The binder covers a surface of strands and loops, edged by helices, on a bacterial PBECR2 nuclease fold domain-containing protein. It is a nanobody of 120 residues with three binding loops, CDR1 to CDR3, numbered sequentially rather than by an antibody scheme. Every structure and binding verdict here comes from computation, not experiment.

Target: LGETNIEHMKSEHPDDFEKYFNQLKNILSAPDYIAKHPKKPSIEYIKVFYDEDKKDHVLVAVRASNRGVFYARSLFIMSDEKVEKYRKKGALIEYEKE

Starting nanobody: QVQLQESGGGLVQAGGSLRLSCAASGSDSLIIRMGWYRQAPGKQRELVAAIEPFGITYYANSVKGRFTISRDNAANTVYLQMNSLKPEDTAVYYCNVKALVSTTAAYDYWGQGTQVTVSS

Here is the predicted structure of the unmutated complex.
């Protein structure tokens, strides 16, 4: 899976981590969208999951280290406000899979 | 603009090996996928192998176990190690890079292609 900052992910968003960490590989390998973080040098991988009637946009933030190694740093469910903000800005870039 | 410099193609006997290289330069963009496609005469271009920043790799079924894709992130360079080559691997191999060039767009960049010929 490459480098993953598990402790950081767990401490930032414990409930989201508990719910979706088992999907980390799927989010990184088959995202529905990607986005570039507006301020940080990170790539955001976004995958949509359905939990009964609820639609979760799960975001994994991937960052480059000073040595050029990419690592997953954050995992959380996007708020509805954040999803709409990204959509209005055109920031949700559809990811074409193999 | 991303510029791609391919190298490593050539003529080789069946069972032999070649290593392709593709260096990406000339961009402040975040590269999110690097890979190799190939096109044989009379056939459509097909994906051979791809690698993403977290090291996730994809391979065409026809090359699994024989080809290995890898990348040097510091040099923005992708490699394709091609072992146990067969005449069926004969094609022009194209480097492909997908890069985020803005917060709203990702673009595919293509190399000029390098010929790989495998003789029986």
């Amino acid at each position: 899976l490459g480098e993953t900052n598990i402790e950081h992910m767990k401490s930032e968003h414990p409930d989201d981590f508990e719910k979706y960490f088992n999907q980390l590989k799927n989010i990184l390998s088959a995202p529905d969208y990607i986005a570039k973080h507006p301020k940080k040098p990170s790539i955001e991988y976004i995958k949509v999951f359905y939990d009964e009637d609820k639609k979760d946009h799960v975001l994994v933030a991937v960052r480059a280290s000073n040595r050029g190694v990419f690592y997953a740093r954050s995992l959380f469910i996007m708020s509805d406000e954040k999803v709409e903000k990204y959509r209005k800005k055109g920031a949700l870039i559809e990811y074409e899979k193999e | 603009q991303v510029q791609l410099q391919e190298s490593g193609g050539g003529l080789v006997q069946a069972g032999g090996s070649l290593r392709l290289s593709c260096a990406a330069s000339g961009s402040d963009s975040l590269i999110i996928r690097m890979g190799w496609y190939r096109q044989a005469p009379g056939k459509q271009r097909e994906l051979v192998a791809a690698i993403e920043p977290f090291g996730i790799t994809y391979y065409a079924n026809s090359v699994k176990g024989r080809f290995t894709i890898s990348r040097d992130n510091a040099a923005n360079t992708v490699y394709l190690q091609m072992n146990s080559l067969k005449p069926e691997d004969t094609a022009v191999y194209y480097c492909n890079v997908k890069a985020l060039v803005s917060t709203t767009a990702a673009y595919d960049y293509w190399g000029q292609g390098t010929q790989v010929t495998v003789s029986s």

Each round alters the parent sequence, the best design so far, and is judged against it. Replacements are always in the binder and carry forward only where stated.

Q: The starting design has no dependable pose, so CDR3's Thr103 has no assignable contacts. What does Thr103 to Arg do?

A: The modelled interface improves, and Arg103 is kept. It rests against the target's Pro38, despite the like charge of nearby target Lys89. Its long side chain may help anchor the loop.

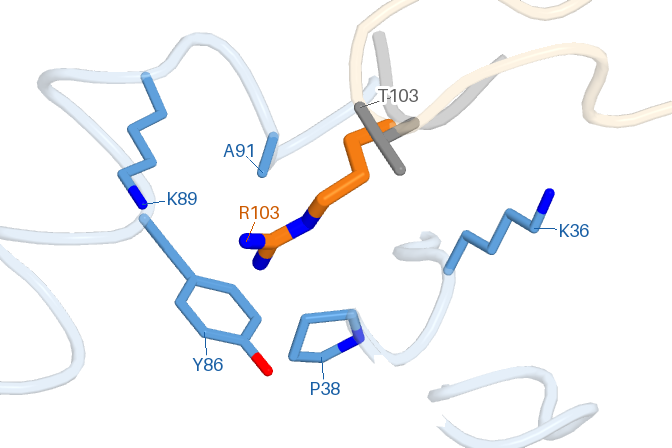
Thr103 to Arg near the target's Pro38 and Lys89, with the old side chain gray, the new one orange and target residues blue. These views use one predicted model apiece and draw its polar contacts as dashes; only those that persist from model to model count as bonds in the text.

Q: Leu100 in CDR3 lies against the target's Ile34 and Lys36. How does Leu100 to Ile fare?

A: Predicted binding is weaker, and the pose becomes uncertain. Both residues are hydrophobic and equally large, so isoleucine's branching nearer the backbone may be the problem.

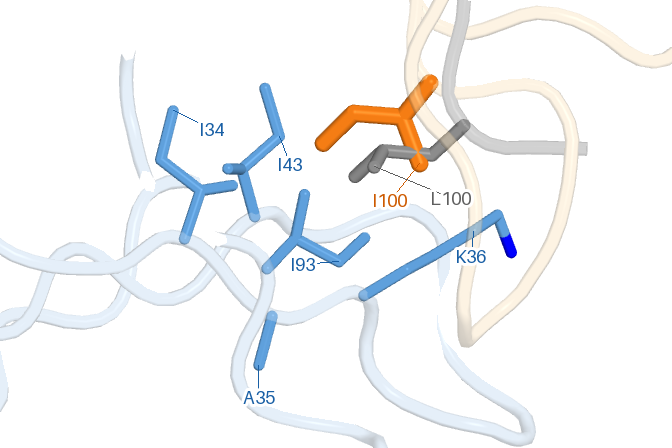
Leu100 to Ile near the target's Ile34, Lys36 and Ile43.

Q: Arg33 in CDR1 grazes the target's Glu96 and Glu98. What follows from Arg33 to Asp?

A: The modelled interface deteriorates sharply, leaving no reliable pose. A negative charge beside two glutamates probably turns attraction into repulsion.

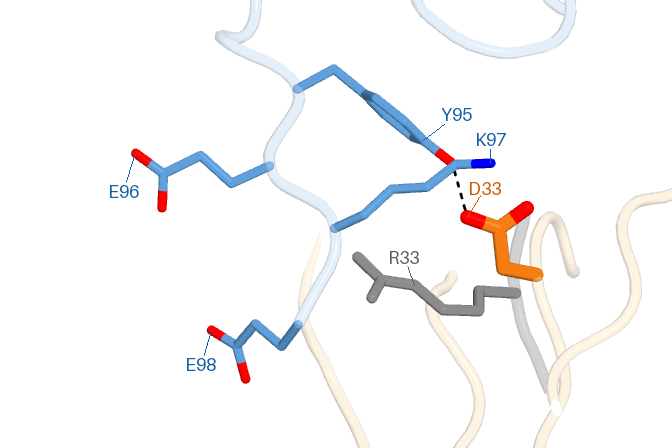
Arg33 to Asp near the target's Glu96 and Glu98.

Q: Arg103 contacts the target's Pro38. What about Arg103 to Tyr?

A: The variant is inferior by the score and cannot be placed with confidence. Aromatic rings often stack on proline, but arginine's flexible reach may suit this spot better.

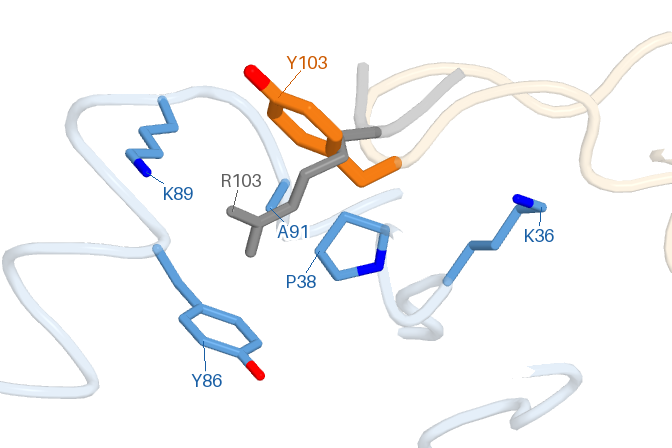
Arg103 to Tyr near the target's Pro38 and Lys89.

Q: Arg33 sits just within reach of the target's Glu96 and Glu98. How does Arg33 to Tyr compare?

A: It is less likely to bind, by the model, and the pose is again unsettled. That a neutral residue also loses, though by less than aspartate, suggests the positive charge itself helps.

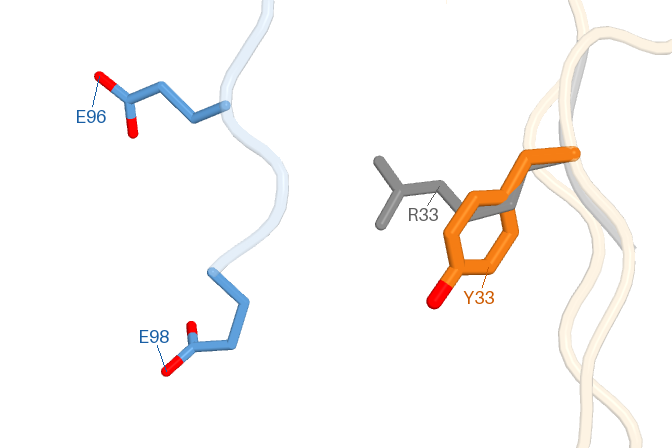
Arg33 to Tyr near the target's Glu96 and Glu98.

Q: Glu52 in CDR2 touches and hydrogen-bonds to the target's Tyr95. What does Glu52 to Arg bring?

A: Predicted binding is much stronger, and Arg52 joins the parent sequence. It touches the target's Ser29 and Tyr95, hydrogen-bonds to the Ser29 backbone and forms a salt bridge with target Glu98. Binder Arg33 now also pairs with Glu98, while binder Phe54 leaves target Ala72. The charge reversal likely suits this acidic patch.

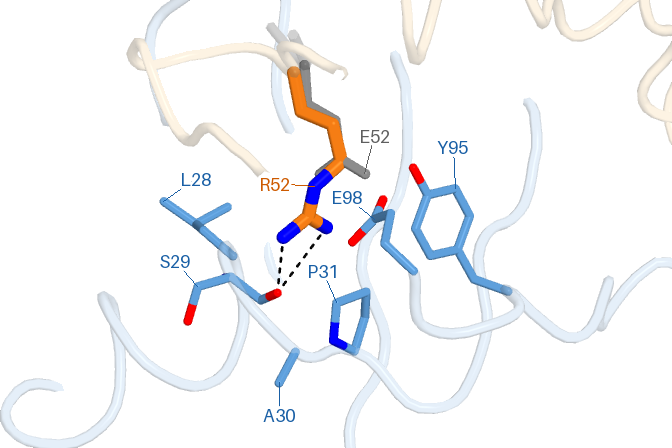
Glu52 to Arg near the target's Ser29, Tyr95 and Glu98.

Q: Arg103 still meets the target's Pro38, close to Lys89. What is the effect of Arg103 to Asn?

A: The modelled interface deteriorates. Asn103 only brushes the target's Pro38 and its surroundings, although binder Phe54 regains target Ala72 and binder Asn73 hydrogen-bonds to the backbone of target Gly68. Asparagine is probably too short to sit firmly on the proline.

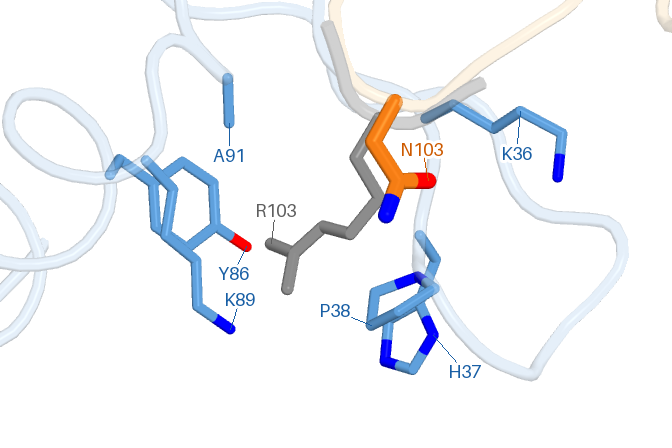
Arg103 to Asn near the target's Lys36, His37 and Pro38.

Q: Tyr58 in CDR2 leans on the target's Glu98, and Leu100 on its Ile34, Lys36 and Ile43. What happens with Tyr58 to His plus Leu100 to Trp?

A: The pair is far inferior by the score, with no trustworthy pose. Tryptophan may crowd the strand surface, or histidine may cover the glutamate poorly; the effects cannot be separated.

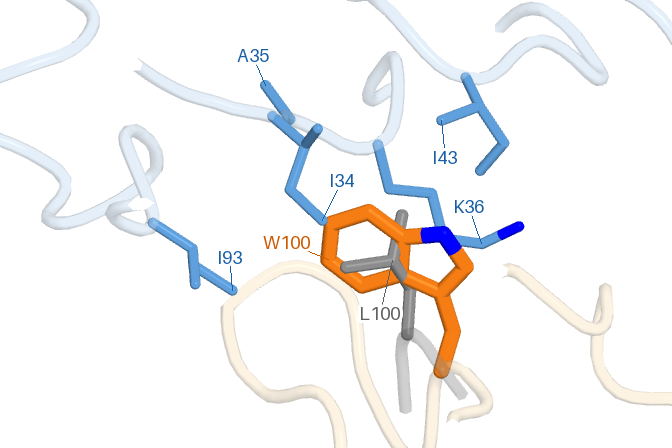
Leu100 to Trp near the target's Ile34, Lys36 and Ile43.

Q: Leu30 in CDR1 nestles against the target's Lys36, Pro41, Ser42 and Ile43. How does Leu30 to Thr fare?

A: Predicted binding is weaker. Thr30 merely skims the target's Lys36 and Ile43, though binder Asn73 gains a hydrogen bond to the backbone of target Gly68. The smaller, more polar side chain likely leaves this site underfilled.

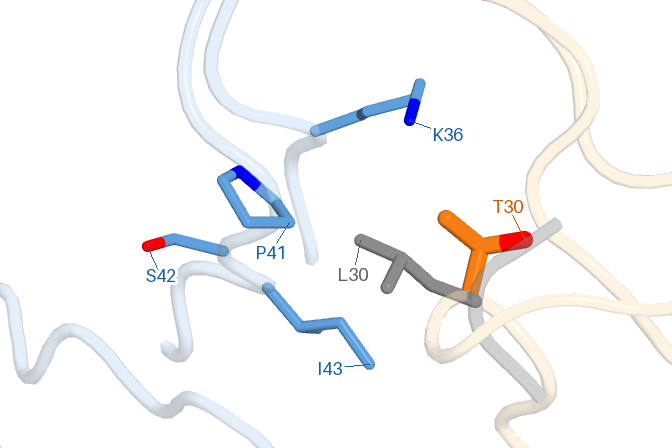
Leu30 to Thr near the target's Lys36, Pro41, Ser42 and Ile43.

Q: Leu30 covers the target's Lys36 and Pro41 through Ile43, while Arg52 engages its Ser29, Tyr95 and Glu98. What comes of Leu30 to Val with Arg52 to Tyr?

A: This design is much less likely to bind, by the model. Val30 meets the target's Ile43 and Ser65, Tyr52 retains only Ser29, and several other contacts shift. Losing the salt bridge plausibly matters, but either replacement could contribute.

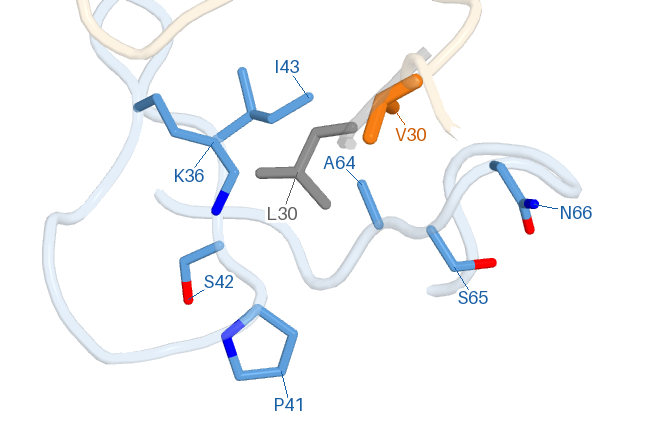
Leu30 to Val near the target's Pro41, Ile43 and Ser65.

Q: Ile32 in CDR1 touches the target's Ile43, and Phe54 in CDR2 its Leu28, Val62, Phe70 and Tyr71. What do Ile32 to Trp and Phe54 to Met do together?

A: The modelled interface improves, and both are retained. Trp32 spans the target's Ile34, Ile43 and Tyr95, while Met54 contacts its Gly2, Leu28, Val62, Tyr71 and Ala72. Binder Leu30 gains target Phe70, binder Arg52 hydrogen-bonds to the target's Leu28 backbone, and binder Leu100 loses target Ile34. Tryptophan's breadth and methionine's flexibility may both help, but neither earns the credit alone.

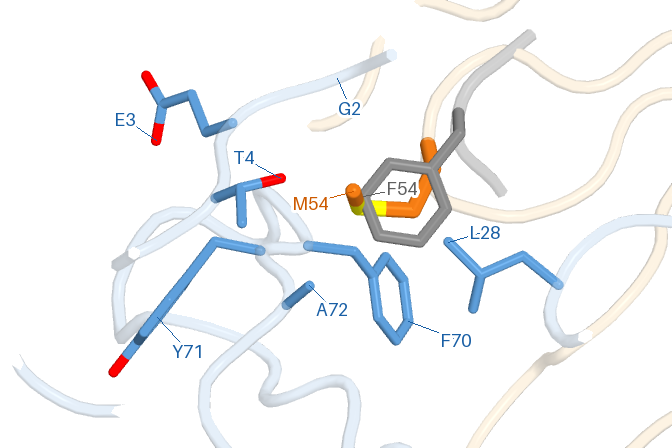
Phe54 to Met near the target's Gly2, Leu28, Tyr71 and Ala72.

Q: Leu30 now lies against the target's Pro41, Ser42, Ile43 and Phe70. What about Leu30 to Asn?

A: Predicted binding is far weaker. Asn30 trades those contacts for a hydrogen bond to the target's Lys36. A polar amide seems a poor substitute on this largely hydrophobic patch, even with small gains elsewhere.

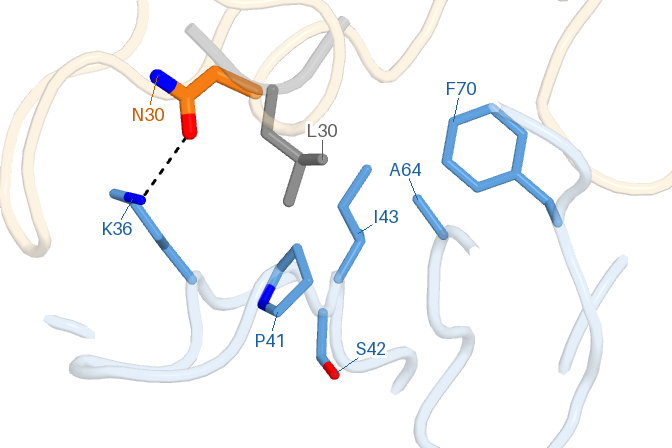
Leu30 to Asn near the target's Lys36, Ile43 and Phe70.

Q: Met54 sits among the target's Gly2, Leu28, Val62, Tyr71 and Ala72. How does Met54 to Tyr compare?

A: By the score it is greatly inferior. Tyr54 loses the target's Val62 and picks up its Leu1 and Glu3, while binder Leu30 shifts from target Phe70 to Lys36. Phenylalanine did reach Val62, so tyrosine's hydroxyl may be what keeps the ring out of the pocket.

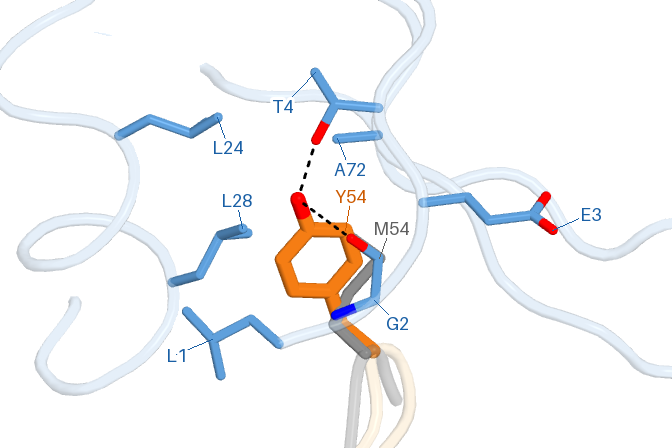
Met54 to Tyr near the target's Leu1, Gly2, Glu3 and Leu28.

Q: Leu30 contacts the target's Pro41, Ser42, Ile43 and Phe70. What does Leu30 to Val do on its own?

A: The modelled interface deteriorates. Val30 keeps the target's Ile43 and Phe70 but misses Pro41 and Ser42, while binder Ile56 gains target Leu1. Hydrophobicity apparently needs enough reach to go with it.

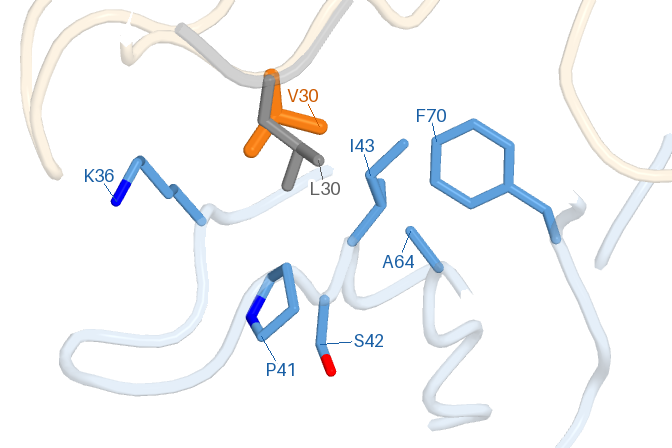
Leu30 to Val near the target's Pro41, Ser42, Ile43 and Phe70.

Q: Ala106 in CDR3 makes glancing contact with the target's Ile93. What follows from Ala106 to Thr?

A: The design is more likely to bind, by the model, and Thr106 is carried forward. It too only grazes the target's Ile93, so the contacts do not explain the gain.

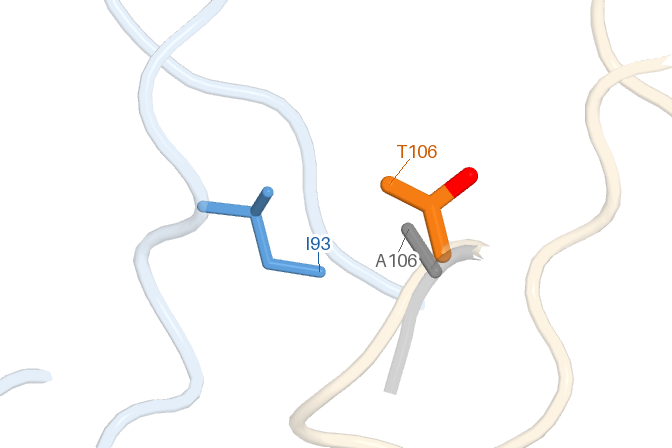
Ala106 to Thr near the target's Ile93.

Q: Leu30 rests on the target's Pro41, Ser42, Ile43 and Phe70, and Arg103 on its Pro38. What is the result of Leu30 to Met with Arg103 to Lys?

A: Predicted binding is much weaker. Met30 loses only the target's Phe70, and Lys103 still touches Pro38. Leucine's branched tip or arginine's flat guanidinium group may matter, but these modest contact changes hardly account for so large a drop.

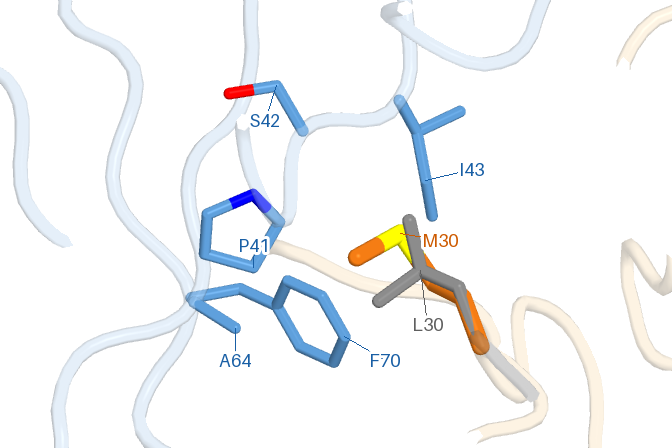
Leu30 to Met near the target's Pro41, Ile43 and Phe70.

The best design overall carries Ile32 to Trp, Glu52 to Arg, Phe54 to Met, Thr103 to Arg and Ala106 to Thr. It is far superior to the start by the score, and its interface is predicted with confidence.

Final nanobody: QVQLQESGGGLVQAGGSLRLSCAASGSDSLIWRMGWYRQAPGKQRELVAAIRPMGITYYANSVKGRFTISRDNAANTVYLQMNSLKPEDTAVYYCNVKALVSRTATYDYWGQGTQVTVSS

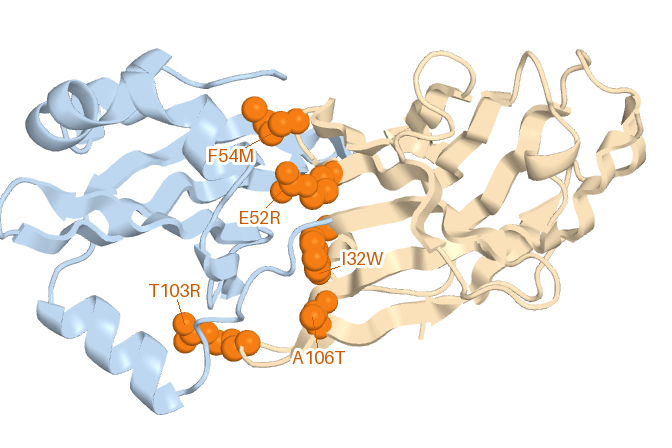
The whole final complex, with the target pale blue, the binder pale orange and side chains that differ from the start as orange spheres.

The predictions favor a binder that pairs positive charge with closely fitted hydrophobic side chains. Binder Arg33 and Arg52 form salt bridges with the target's Glu98, which binder Leu47 and Tyr58 also touch. Arg52 adds hydrogen bonds to the target's Tyr95 and the backbone of its Leu28 and Ser29.

Around the target's Ile43, the model prefers leucine at binder positions 30 and 100. Binder Trp32 covers the target's Ile34, Ile43 and Tyr95, and binder Met54 fills the pocket by its Leu28 and Val62, though these two were introduced only as a pair. Arginine does best at binder position 103, against the target's Pro38, and threonine is preferred to alanine at 106 for unclear reasons.

The predictions argue against acidic residues at binder positions 33 and 52, short or polar ones at 30, isoleucine at 100, asparagine at 103, and tyrosine at 33, 54 or 103.